Side-chain edits to a minibinder against a RelE/ParE family toxin

The target was a RelE/ParE family toxin from a type II toxin-antitoxin system of Caulobacterales, possibly a single domain of the protein. Its site combined a largely hydrophobic helical surface with neighboring strands and loops.

Target sequence: MRAVEFSEKARRDLSRLQAWLAPMAPAAAERAVQTLIAAARSLADFPERGSHIRANLRELIVPFGSAGYVIHYEVRPRRILIARIYHGLEDR

Starting 65-residue binder: MTFKEARKEVFKLVEEAEKSGKPITENFVKAAFIAEFVEGEGEEVKEKAAKMLAKLIKKMKKELQ

Computed backbone of the complex, before any changes:
Amino acid sequence: MRAVEFSEKARRDLSRLQAWLAPMAPAAAERAVQTLIAAARSLADFPERGSHIRANLRELIVPFGSAGYVIHYEVRPRRILIARIYHGLEDR
Amino acid sequence: MTFKEARKEVFKLVEEAEKSGKPITENFVKAAFIAEFVEGEGEEVKEKAAKMLAKLIKKMKKELQ
Repeated sequence: MRAVEFSEKARRDLSRLQAWLAPMAPAAAERAVQTLIAAARSLADFPERGSHIRANLRELIVPFGSAGYVIHYEVRPRRILIARIYHGLEDR
Repeated sequence: MTFKEARKEVFKLVEEAEKSGKPITENFVKAAFIAEFVEGEGEEVKEKAAKMLAKLIKKMKKELQ
């Protein structure tokens, strides 16, 4: 089973999303982040769950709210590298 | 402005930006995220969110000018 690693950019993406909710809804902010982390960690067991988009990059759509979230990741021999995490409205 | 009113205005502005071809800036993304995610929360959380959304709505309207 592959290890799941978050890039520096993906860590910043998560922190940004959490900071948007934390002032008003800190428990909900934590739940949102944990939902995204859980979706990313599932890729260790199901690395082809997301769709191929280019080169080594895959895209998993996480249904969450009306717009959803998008996880960009790479499948490597011994690890899944989480490259970015976007809100569904963002250009990517 | 109530949370319900702010949420409605946020989605209206997102639709307007999409129709006009204007960029979806971080203010739009943040507003949509708060409006979607807070919908199921209690009234105290919604009141806090409405205040933040009111500020974001002013910025979003300015960006559409």

All structures and binding outcomes described here were computed, and none was measured.

The binder's second helix made most of the starting contacts. Its Phe33 and Phe37 lay against a target patch including Trp20, Leu21, Phe64 and Tyr69, while binder Glu26 and Glu41 formed salt bridges with target Arg16 and Arg31, respectively. Each trial edited the binder, beginning from the best design so far.

Trial 1 changed Glu39, which had no persistent target contact, to Ala, and Met52, which rested on target Met24, to Glu. With these edits installed, the binder was predicted to be superior and became the best design so far. Glu52 stayed on Met24, while binder Glu36 gained a hydrogen bond to target His87 and lost its packing against Ser66. That bond may have helped, but neither edit was isolated.

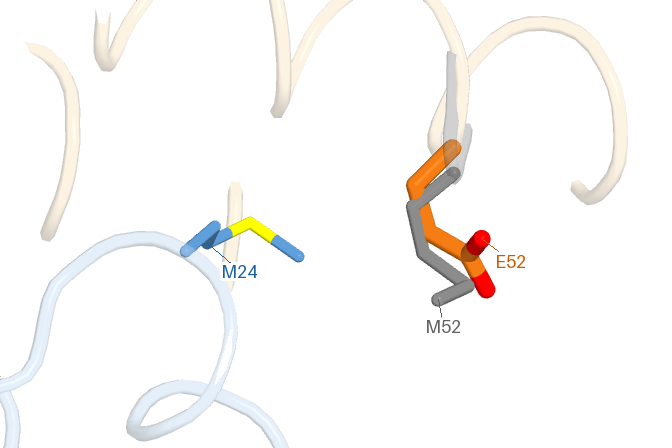
Met52 to Glu beside target Met24, with the old side chain gray, the new one orange and the target blue. Here and below, any dashes link polar atoms that lie close in one sampled model; the description keeps to bonds found in a majority of the models.

Trial 2 changed Glu18 to Lys, Glu36 to Asp and Phe37 to Pro. On the target, Glu18 had grazed Leu89, Glu36 had hydrogen-bonded to Ser66 and His87, and Phe37 had contacted Leu21, Ala32, Phe64 and Tyr69. Predicted binding moved downward. The shorter Asp36 missed His87, Pro37 kept only Leu21 and Phe64, and the salt bridge to target Arg16 disappeared. Proline may also have distorted the helix.

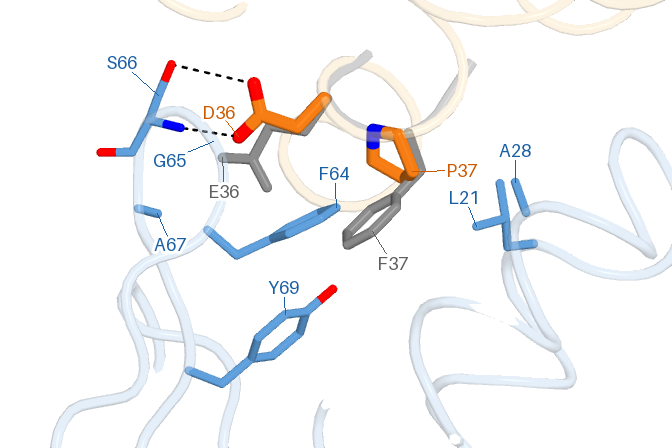
Glu36 to Asp and Phe37 to Pro, near target Leu21, Phe64 and Ser66.

Trial 3 changed binder Ala32, lightly touching target His87 and Leu89, to Lys, and Glu52, on target Met24, to Asp. Computed affinity fell sharply. No reliable complex emerged, perhaps because lysine needed more room than alanine had occupied.

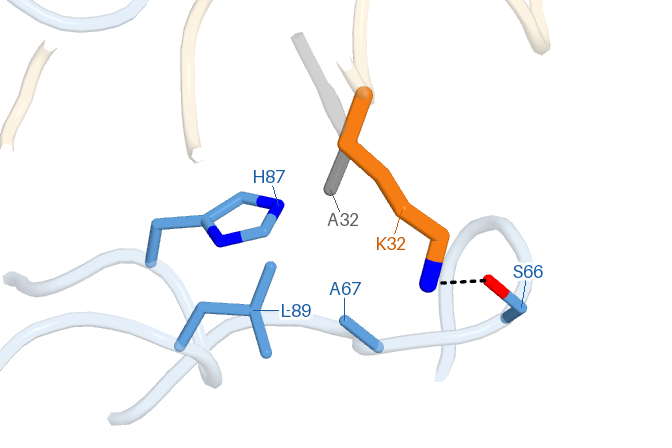
Binder Ala32 to Lys, near target His87 and Leu89.

Trial 4 changed Val14 to Tyr, Lys30 to Asn and Phe37 to His, replacing residues that touched target Leu89, Trp20 and the patch around Phe64, respectively. In this binder, the edits greatly reduced predicted binding. The binder could not be placed with confidence, so contacts offered no explanation.

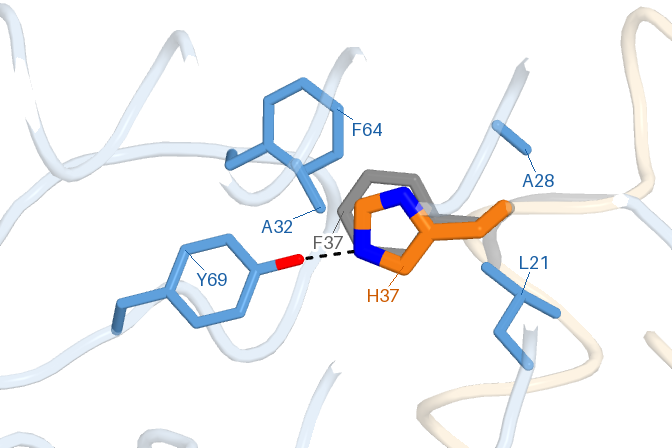
Phe37 to His, near target Leu21, Phe64 and Tyr69.

Trial 5 changed Glu26 to Pro, Ile34 to Lys and Glu41 to Tyr. The glutamates had paired with target Arg16 and Arg31, and Ile34 had lain against target Met24. The prediction was a large loss of binding. The bound arrangement was uncertain, plausibly because both arginines lost their partners and a charge replaced a hydrophobic contact.

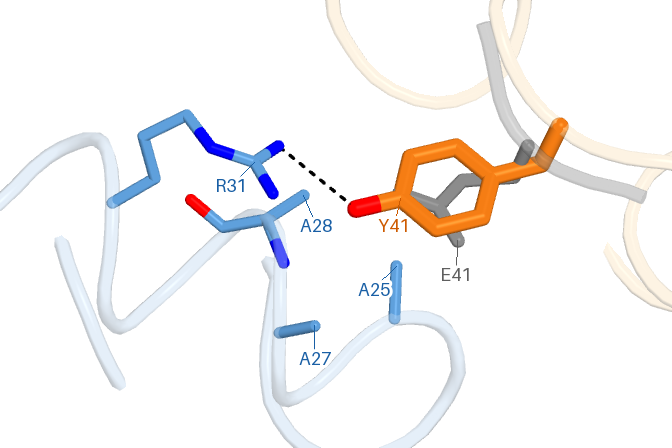
Glu41 to Tyr, near target Ala28 and Arg31.

Trial 6 changed Phe11, which grazed target Ser66, to Tyr, and Glu41, the partner of target Arg31, to Lys. The resulting binder was predicted to be inferior. Tyr11 remained marginal, whereas Lys41 put a positive charge beside Arg31, making repulsion the likely cause.

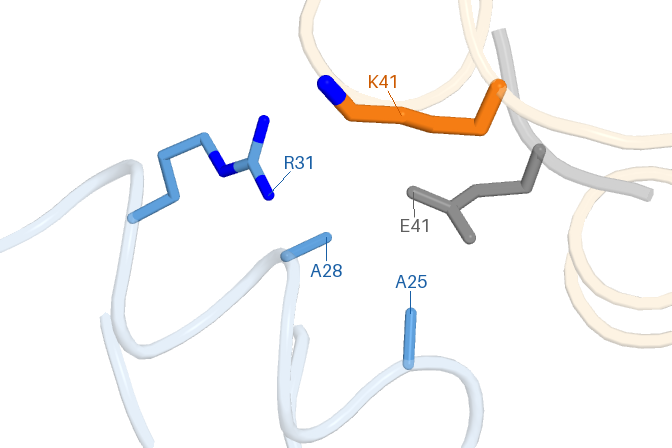
Glu41 to Lys, near target Arg31.

Trial 7 changed Val29 to Lys, Phe33 to Met and Ala49 to Ser. On the target, Val29 had contacted Trp20, His87 and Glu90; Phe33 had spanned Leu17, Trp20, Leu21, Tyr69 and His87; and Ala49 had brushed Met24. Modelled binding went steeply downward. No dependable complex was obtained, possibly because neighboring central contacts were disturbed together.

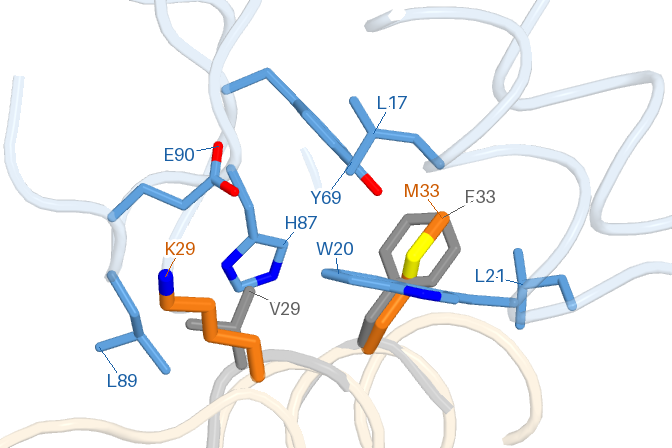
Phe33 to Met and Val29 to Lys, near target Trp20, His87 and Glu90.

Trial 8 changed the central Phe33 to Leu, and Val45, against target Ala25, to Thr. Expected affinity fell markedly. Leu33 lost target Leu17 and Leu21, Thr45 only grazed target Met24, and the salt bridge to Arg16 was absent. Any of these losses could have contributed.

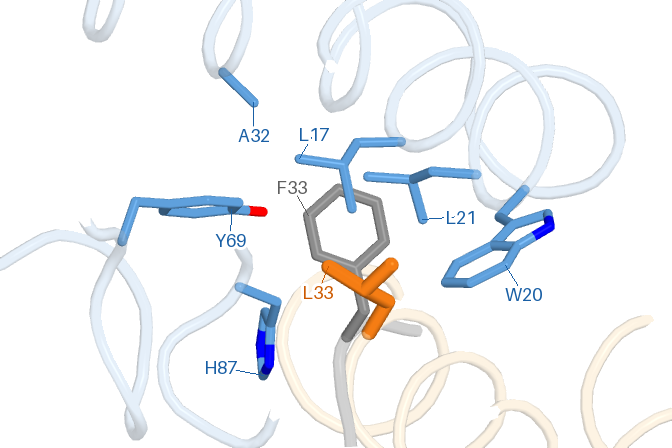
Phe33 to Leu, near target Leu17, Trp20 and Leu21.

Trial 9 changed Ile24 to Ala, Ile34 to Val and Val45 to Ile, at positions touching target Leu89, Met24 and Ala25, respectively. These edits reduced predicted binding. Ala24 and Ile45 kept their partners, but Val34 shifted to target Leu21 and the Arg16 salt bridge was lost, suggesting a less favorable seating of the helix.

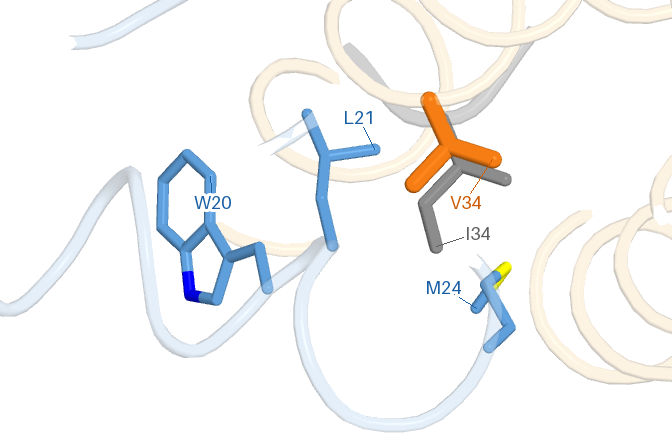
Ile34 to Val, near target Leu21 and Met24.

Trial 10 changed Phe11, near target Ser66, to Met, along with Phe33 to Leu and Phe37 to Tyr on the hydrophobic patch. The computed result was a large loss of binding. Met11 made no lasting contact, Leu33 lost target Leu17 and Tyr69, and Tyr37 lost target Ala32. The Arg16 salt bridge and the bond from binder Glu36 to His87 also vanished, so the damage may have been cumulative.

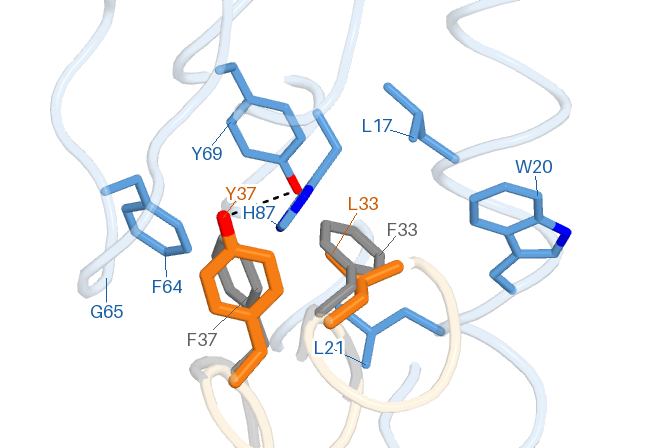
Phe37 to Tyr and Phe33 to Leu, near target Trp20, Leu21 and Tyr69.

Trial 11 changed Phe11 to Tyr, Phe37 to Lys and Glu52 to Gln, at positions facing target Ser66, the hydrophobic patch and Met24, respectively. With these installed, the binder was predicted to be far superior and became the best design so far. Lys37 lay against target Leu21, Phe64 and Tyr69, presumably through its hydrocarbon stem, and the other positions kept their partners. These contacts did not explain the gain.

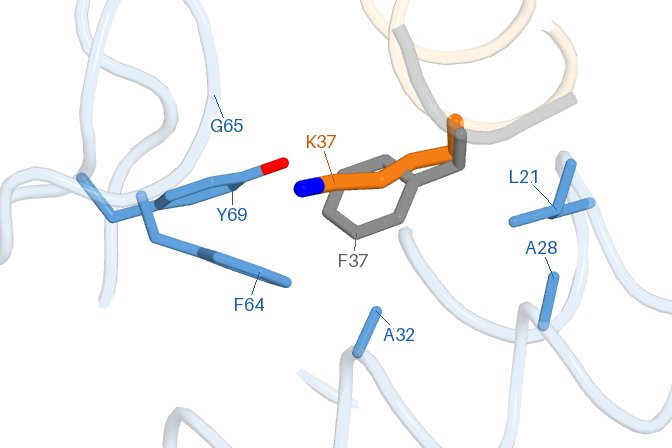
Phe37 to Lys, near target Leu21, Phe64 and Tyr69.

Trial 12 changed Glu18 to Leu, Lys37 to His and Gln52 to Glu, at positions beside target Leu89, the hydrophobic patch and Met24, respectively. Predicted binding moved in neither direction appreciably, and the edits were not kept. His37 added contact with target Ala32 and a hydrogen bond to Tyr69, apparently without net benefit.

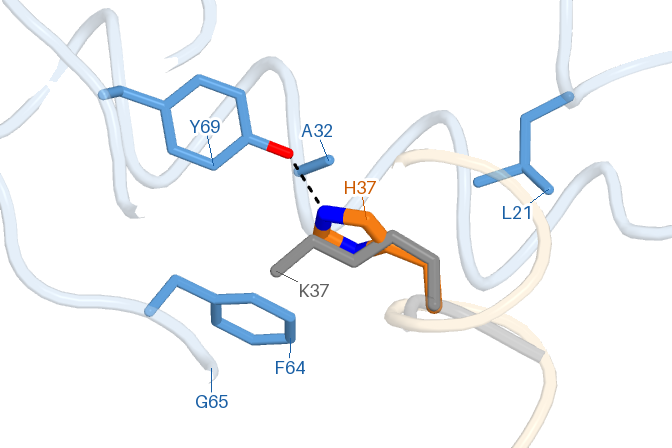
Lys37 to His, near target Ala32, Phe64 and Tyr69.

Trial 13 changed Tyr11, which brushed target Ser66, to Phe, and Lys37, on target Leu21, Phe64 and Tyr69, to His. Computed affinity held roughly steady, and the best design so far stood. His37 again bonded to Tyr69. Histidine thus seemed an adequate substitute for lysine, which pointed to the other edits as the problem in trial 4.

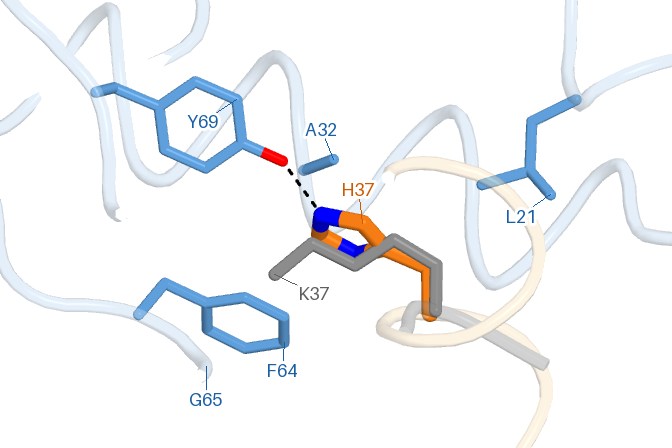
Lys37 to His, near target Leu21, Ala32 and Tyr69.

Trial 14 changed Phe28 to Leu, Phe33 to Ile and Val45 to Thr. The old residues had, respectively, grazed target Leu89, covered the patch around Trp20 and touched Ala25. The edits greatly reduced modelled binding. Without a trustworthy bound structure, the cause remained open.

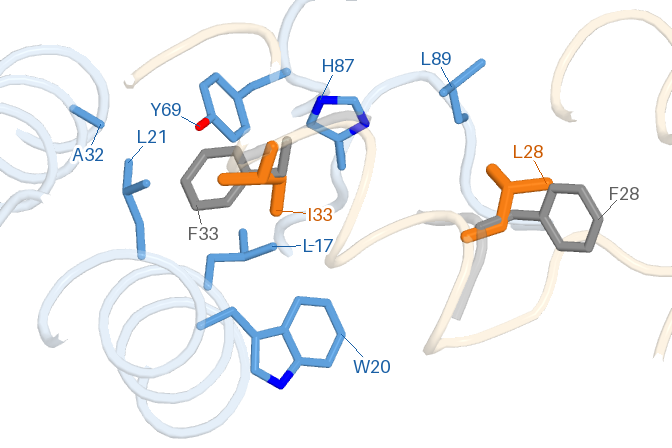
Phe33 to Ile and Phe28 to Leu, near target Trp20, His87 and Leu89.

Trial 15 changed Glu5, which had no stable target contact, to Lys; Lys37, on the hydrophobic patch, to Ala; and Gln52, on target Met24, to Glu. The binding prediction was essentially no change, and the edits were dropped. Ala37 reached only target Leu21, while binder Phe33 and Glu36 picked up target Phe64. A long side chain at position 37 therefore seemed dispensable, and trial 11 may have gained more from removing phenylalanine than from adding lysine.

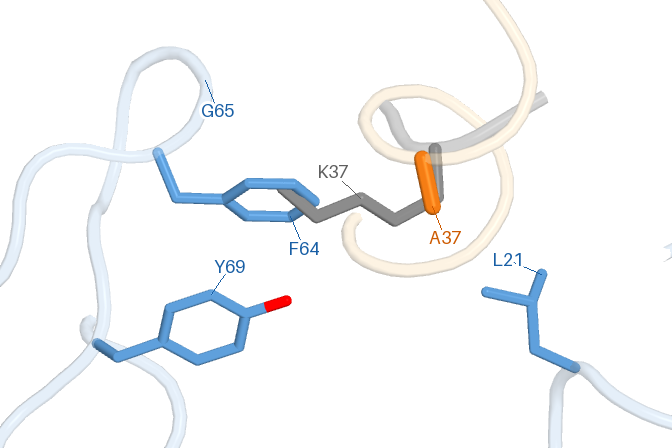
Lys37 to Ala, near target Leu21 and Phe64.

Trial 16 changed Phe33 to Trp, Ile34 to Tyr and Val45 to Tyr, at positions contacting the target's Trp20 patch, Met24 and Ala25, respectively. This binder was predicted to be far inferior. It found no convincing placement, perhaps because the larger rings crowded the interface.

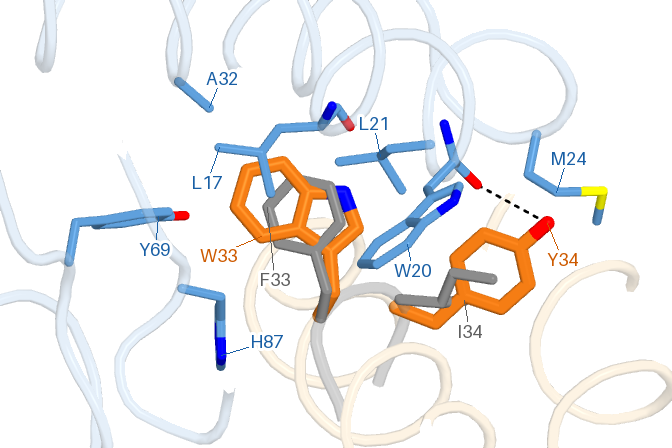
Phe33 to Trp and Ile34 to Tyr, near target Trp20, Leu21 and Met24.

Trial 17 changed Glu36 to Tyr and Lys37 to Met. Glu36 had hydrogen-bonded to target Tyr69, His87 and the Ser66 backbone, and Lys37 had lain on the hydrophobic patch. Expected binding went downward. Tyr36 kept only a contact with target Gly65, while Met37 touched Leu21, Ala32 and Phe64. Losing the carboxylate beside these polar groups was a plausible cause, though it was not isolated.

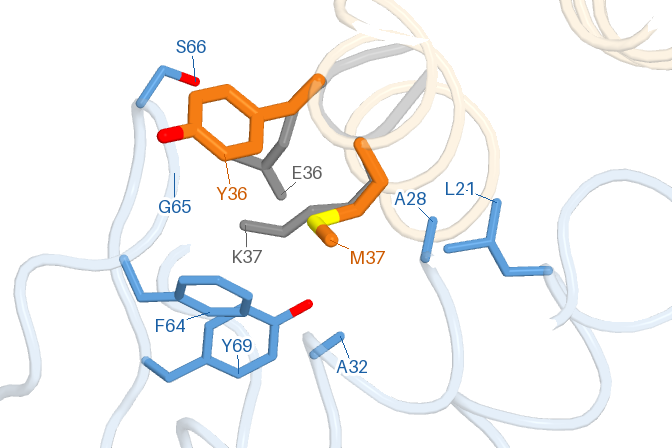
Lys37 to Met and Glu36 to Tyr, near target Phe64, Gly65, Ser66 and Tyr69.

Trial 18 changed Phe33 to Thr, Lys37 to His and Gln52 to Glu. On the target, Phe33 had touched Leu17, Trp20, Leu21, Tyr69 and His87; Lys37 had touched Leu21, Phe64 and Tyr69; and Gln52 had touched Met24. Predicted affinity rose sharply, and the edits were kept. Thr33 contacted only Trp20 and Leu21, His37 hydrogen-bonded to Tyr69, Glu52 stayed on Met24, and binder Glu36 moved from target Gly65 to Phe64. Because His37 and Glu52 had appeared in the neutral trial 12, Thr33 probably mattered, perhaps in concert with His37. Its reduced contacts did not explain why.

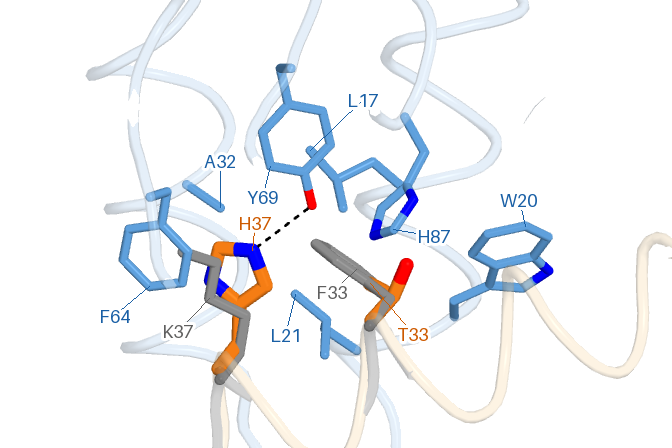
Phe33 to Thr and Lys37 to His, near target Trp20, Leu21, Phe64 and Tyr69.

The trial 18 design was the best overall, with a confidently modelled interface and far better predicted binding than the start. Its net edits were Phe11 to Tyr, Phe33 to Thr, Phe37 to His, Glu39 to Ala and Met52 to Glu.

Final sequence: MTFKEARKEVYKLVEEAEKSGKPITENFVKAATIAEHVAGEGEEVKEKAAKELAKLIKKMKKELQ

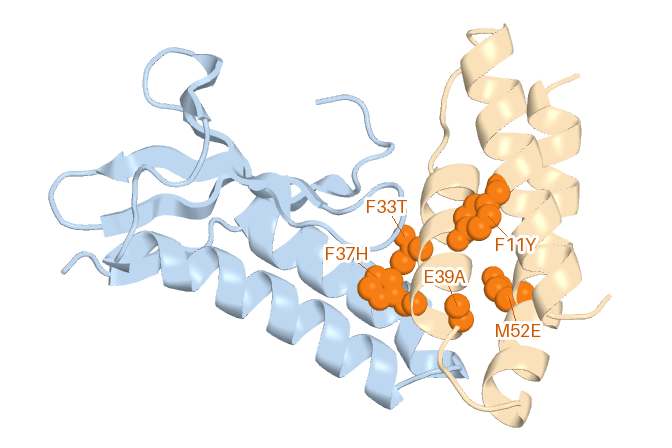
The final complex, with the target pale blue, the binder pale orange and side chains that differ from the start as orange spheres.

Overall, the predictions favored a helix laid across target Trp20, Leu21 and Phe64, flanked by acidic binder residues at positions 26 and 41 for Arg16 and Arg31. At its center they favored Thr33 with His37, although Lys, His and Ala at position 37 performed similarly alongside Phe33. The favored binder also retained Glu36 and aliphatic contacts: Val29 on target Trp20 and His87, Ile34 on Met24, Val45 on Ala25, and Val14 and Ile24 on Leu89. The predictions disfavored designs with proline in the second helix, lysine at binder positions 29, 32, 34 or 41, Asp or Tyr at 36, or Leu, Ile, Met or Trp at 33. Each of these was tried only with other edits, so the cautions applied most firmly to the combinations.